Editing a minibinder against a Sphingobacterium transcriptional regulator

The target is a helix-turn-helix transcriptional regulator from Sphingobacterium, possibly just one domain of it.

Target sequence: MDKSDNRQNPNSWHIGEVIRNLVKEKEITTDVLAAYLEISDEGLEEIYQSHSIDIKKLIKISELLNYNLFIYYLDNKIIGDLFENQMNVLDPQIKNLILNLETKNEELARLKILTEAQRKVIELYETKAYLHTDNQKK

Starting binder: SRLRRAARRALRRARRISSTRRGRFATLYLGLALRRRLRESDDESDEDREVVRRAIRSMWRLAAS

Every structure and binding verdict here comes from computation, with no experimental measurement behind it.

The first step edits the binder with R13V/F25Q/R35Q/R57K. R13 pairs with target E102, F25 rests on target M87 and I94, R35 bridges target D81 and E84, and R57 engages target S12 and D75. Should these edits be made, predicted recognition of the target will deteriorate. No reliable pose emerges, perhaps because charge pairs and an aromatic contact are sacrificed together. The starting design remains the incumbent.

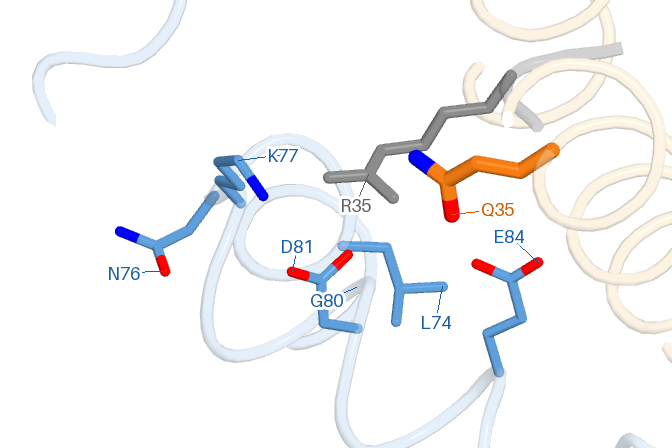
R35Q near target K77, G80, D81 and E84, with the old side chain gray, the new one orange and target residues blue. Throughout, dashed lines are the polar contacts of just the one model drawn; some don't hold up in repeat predictions, and the text doesn't count them.

Next comes A26P/R36Q/R57Y/A64P. Binder A26 sits on target I98, R36 grazes target E84 and N88, R57 pairs with target D75, and A64 meets target Y67 and I71 while hydrogen-bonding to the target's N68 backbone. For this variant, the modelled interface binds worse, and its placement is uncertain. Both prolines fall in helices and lack a backbone NH, making them plausible culprits.

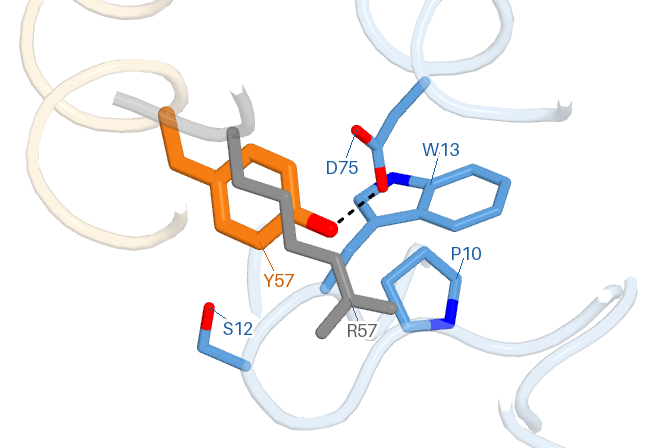
R57Y beside target P10, S12, W13 and D75.

Step three is L32F/S65Q. Binder L32 lies against target L74, F83, E84 and M87, and the terminal S65 against target Y67. The predicted consequence is greatly strengthened binding, and this becomes the incumbent. F32 keeps the leucine's partners and adds target G80, while Q65 stays on Y67. Elsewhere, binder R36 and R57 gain packing on target N88 and D75, though binder L28 leaves target I71 and binder W60 loses its hydrogen bond to D75. The ring probably fills space beside the glycine, which has no side chain, but its effect is not separated from that of Q65.

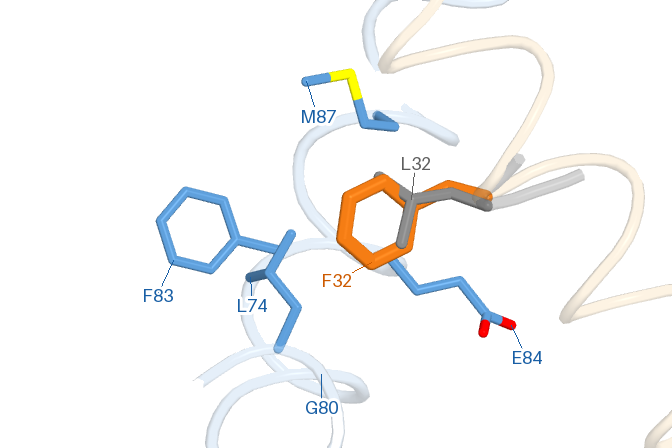
L32F among target L74, G80, F83, E84 and M87.

In R13K/R22I/R39N, the outgoing arginines respectively pair with target E102, lie along target L97 and pair with target E84. With these edits, recognition is expected to decline. K13 preserves its salt bridge, but I22 only brushes target L101 and N39 hardly reaches E84. The shorter side chains at 22 and 39 seem unable to span the gap.

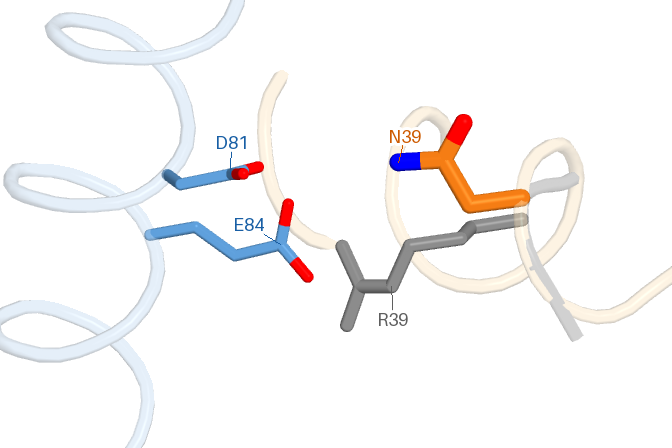
R39N opposite target D81 and E84.

Step five is G23E/R57H/A64R. Binder G23 is just within reach of target L101, R57 pairs with target D75, and A64 nestles against target Y67, N68 and I71. The variant is predicted to bind far worse, with no dependable docking. Arginine may be too bulky for the alanine's niche, and a mostly neutral histidine would pair poorly with aspartate.

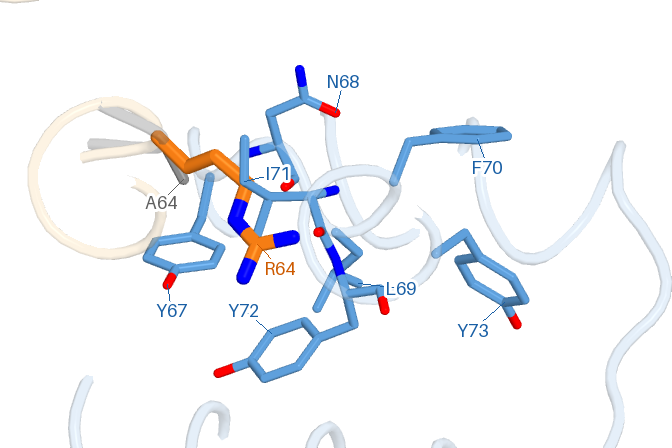
A64R, overlaid on the incumbent's pose, near target Y67, N68 and I71.

Then comes Y29W/A33K/W60R. Binder Y29 covers target M87, D91, I94 and I98 and hydrogen-bonds to D91; A33 has no steady partner; W60 rests on target I71 and L74. The computed result is stronger binding, and all three edits pass into the incumbent. W29 retains the tyrosine's contacts and adds target K95. K33 hydrogen-bonds to target N88, which binder R36 relinquishes, and forms a salt bridge with D91. R60 keeps the tryptophan's packing partners while also pairing with target D75, and binder F25 picks up target L90. A broader ring and better charge matching could both contribute.

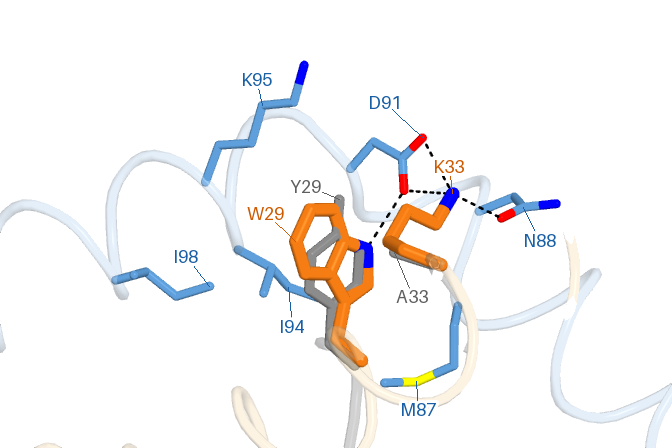
Y29W and A33K with target M87, N88, D91, I94, K95 and I98.

Step seven, R36K/R60E, replaces one arginine that skims target E84 and N88 and another that engages target I71, L74 and D75. Should the pair be introduced, predicted recognition will deteriorate sharply. The complex has no trustworthy pose. R36K is conservative, so suspicion falls on placing a negative charge beside D75.

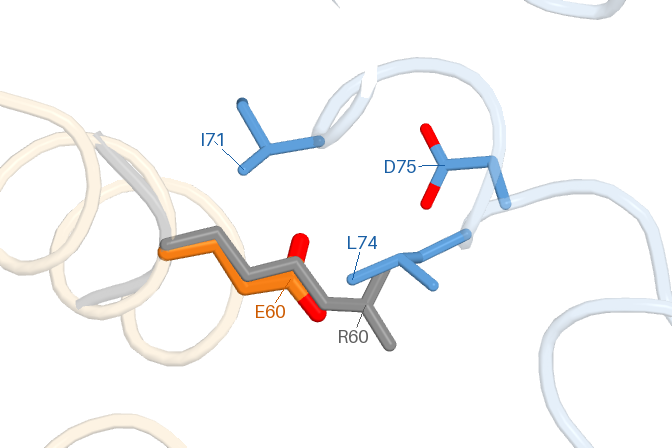
R60E, superimposed on the incumbent's pose, by target I71, L74 and D75.

W29F/F32Y/K33Q/R60L alters the binder rings flanking target M87, along with the residues that pair with target D91 and D75. The modelled interface binds much worse and cannot be positioned with confidence. Phenylalanine cannot donate the hydrogen bond to D91, glutamine and leucine cannot form salt bridges, and the tyrosine hydroxyl may crowd its site. Any of these could be responsible.

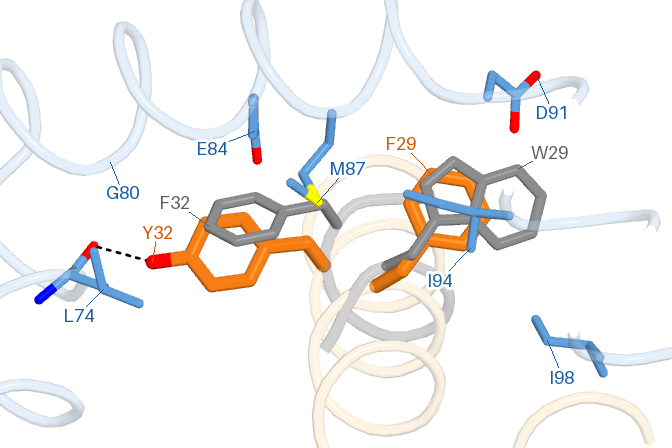
F32Y and W29F near target L74, G80, E84, M87, D91, I94 and I98.

Step nine is L30I/R60F/Q65E, where binder L30 touches target I98, R60 spans target I71, L74 and D75, and Q65 touches target Y67. The expected consequence is weakened binding. I30 and E65 keep their partners, and F60 still rests on I71 and L74, but the salt bridge to D75 disappears. That suggests hydrophobic packing is only part of the job at position 60.

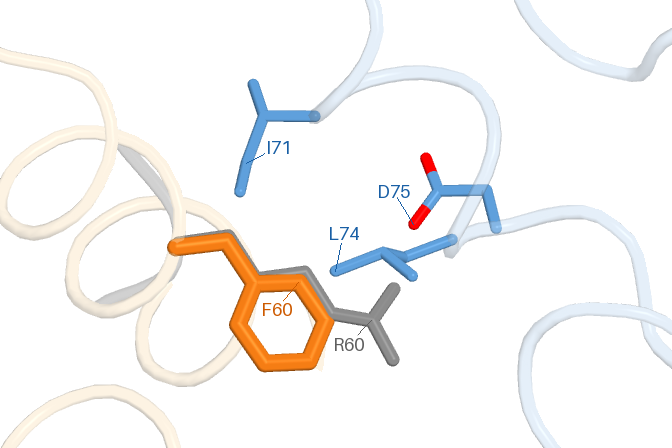
R60F against target I71, L74 and D75.

R13I/A26E/F32L/R60A replaces the binder's partners for target E102, I98, the patch around F83, and D75, in that order. Made together, these edits are predicted to impair recognition severely, leaving no settled pose. Leucine at 32 was compatible with docking in the starting design, so the lost positive charges and a glutamate pressed against hydrophobic I98 probably share the blame.

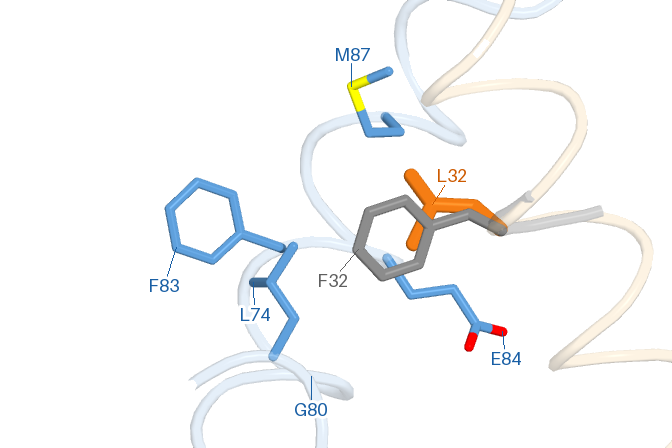
F32L, laid over the incumbent's pose, among target L74, G80, F83, E84 and M87.

Step eleven is I17V/F25H. Binder I17 contacts target L101, and F25 contacts target M87, L90 and I94. For this variant, computed binding is far worse and the geometry is unresolved. Valine has less reach and histidine is more polar, so both plausibly weaken the cover over this greasy stretch of target helix.

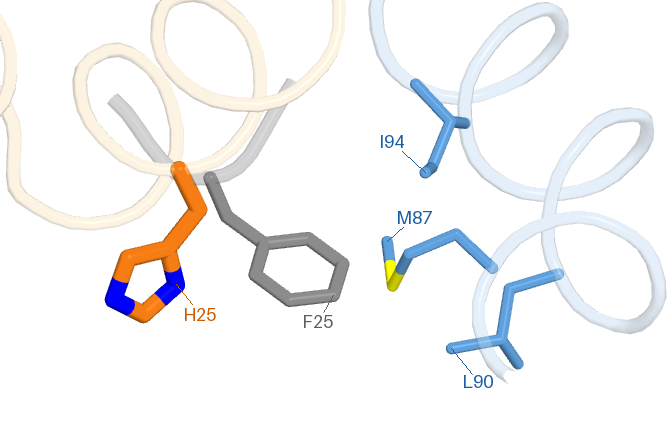
F25H facing target M87, L90 and I94.

In T20P/A64F, the binder's loop threonine lightly touches target L101, and its alanine sits against target Y67, N68 and I71. The predicted effect is a large loss of binding, again without a credible pose. As with arginine, a big side chain may not fit at 64, although proline could also distort the loop.

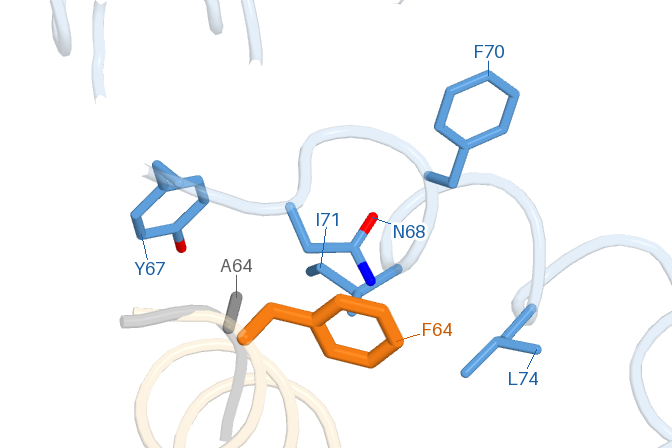
A64F, placed on the incumbent's pose, near target Y67, N68, F70, I71 and L74.

Step thirteen is R16S/L34V/V52A/R54E. Binder R16 makes a backbone hydrogen bond to target N105, and the other three have no persistent target contact. Should these edits be made, predicted recognition will improve, so the variant takes over as incumbent. S16 preserves the hydrogen bond, the other three stay clear of the target, and binder I17 now also reaches target I98. The contacts do little to explain the gain.

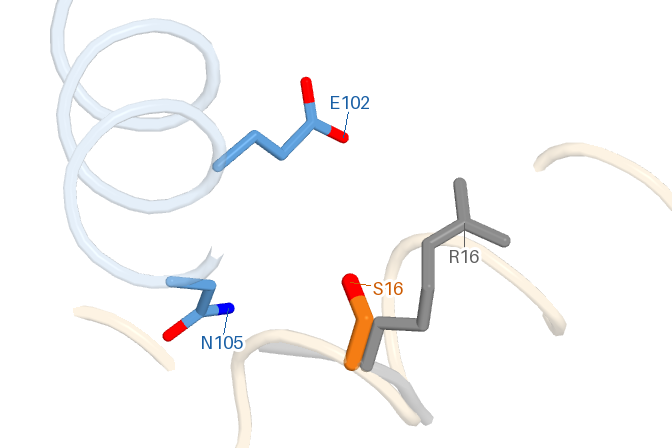
R16S beside target E102 and N105.

Next is R13Q/L30Y/R35W/R36K. Binder R13 pairs with target E102, L30 meets target I98, R35 bridges target D81 and E84 and hydrogen-bonds to the target's G80 backbone, and R36 grazes E84. The interface is expected to bind far worse, and no convincing arrangement is found. Removing positive charges opposite target acids while adding bulky rings is a likely cause.

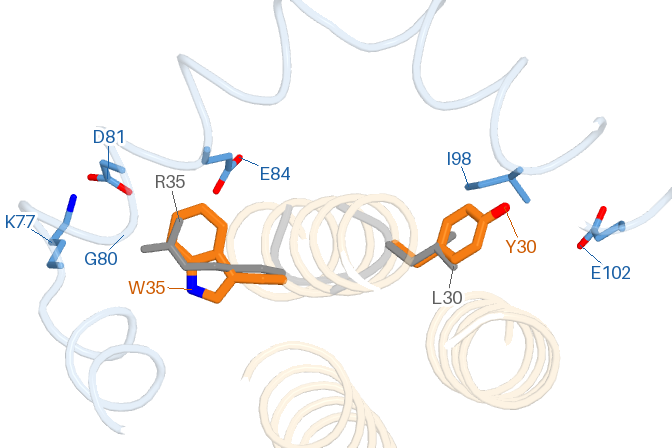
R35W and L30Y, overlaid on the incumbent's pose, with target G80, D81, E84, I98 and E102.

Step fifteen, L28P/R35M/Q65N, changes binder residues touching target M87, the acidic pair D81 and E84, and Y67, respectively. The modelled consequence is greatly weakened binding, with the pose left in doubt. Proline may disrupt the binder's central helix, and methionine offers arginine's length without its charge.

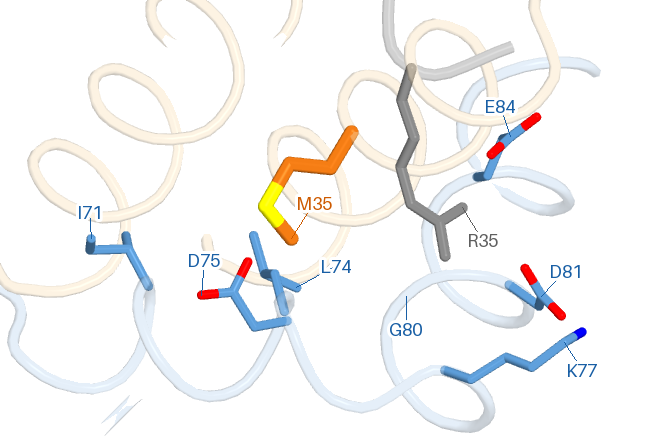
R35M, set onto the incumbent's pose, near target K77, G80, D81 and E84.

In F25Y/F32T/R36M, binder F25 starts on target M87, L90 and I94, F32 on target L74, G80, F83, E84 and M87, and R36 at the edge of target E84. With these edits, predicted recognition deteriorates steeply. Y25 only skims M87, and T32 loses L74 and G80. M36 settles on E84 and binder L28 gains target F83, but these apparently cannot make up for the lost phenylalanine packing.

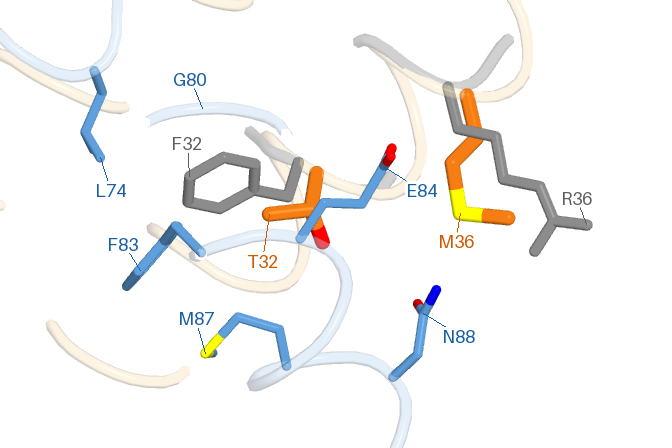
F32T and R36M with target L74, G80, F83, E84, M87 and N88.

The best design overall comes from step thirteen and carries R16S/Y29W/L32F/A33K/L34V/V52A/R54E/W60R/S65Q. It is predicted to bind far better than the starting design, with a confidently modelled interface.

Final binder: SRLRRAARRALRRARSISSTRRGRFATLWLGFKVRRRLRESDDESDEDREVAREAIRSMRRLAAQ

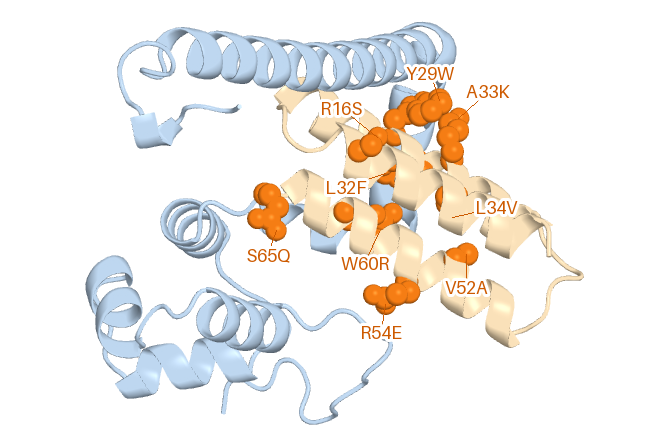
The whole final complex, with the target pale blue, the binder pale orange and side chains that differ from the start as orange spheres.

The predictions favor a binder whose second helix lays aromatic rings along the target's hydrophobic surface: F25 on target M87, L90 and I94, W29 from target M87 to I98, and F32 beside target L74, G80 and F83. Binder I17, A26 and L30 extend that cover over target I98. Around it, they favor long, positive side chains opposite the target's acids: binder R13 for E102, K33 for D91, R35 for D81 and E84, R39 for E84, and R60 for D75, where the arginine also packs on target I71 and L74. A small residue at binder position 64 seems to suit the niche by target Y67 and N68.

The predictions disfavor helical prolines, more polar or smaller replacements for the phenylalanines, bulk at 64, and neutral or acidic substitutes for those positive charges. Because every step combines edits, the role of each individual position remains an inference.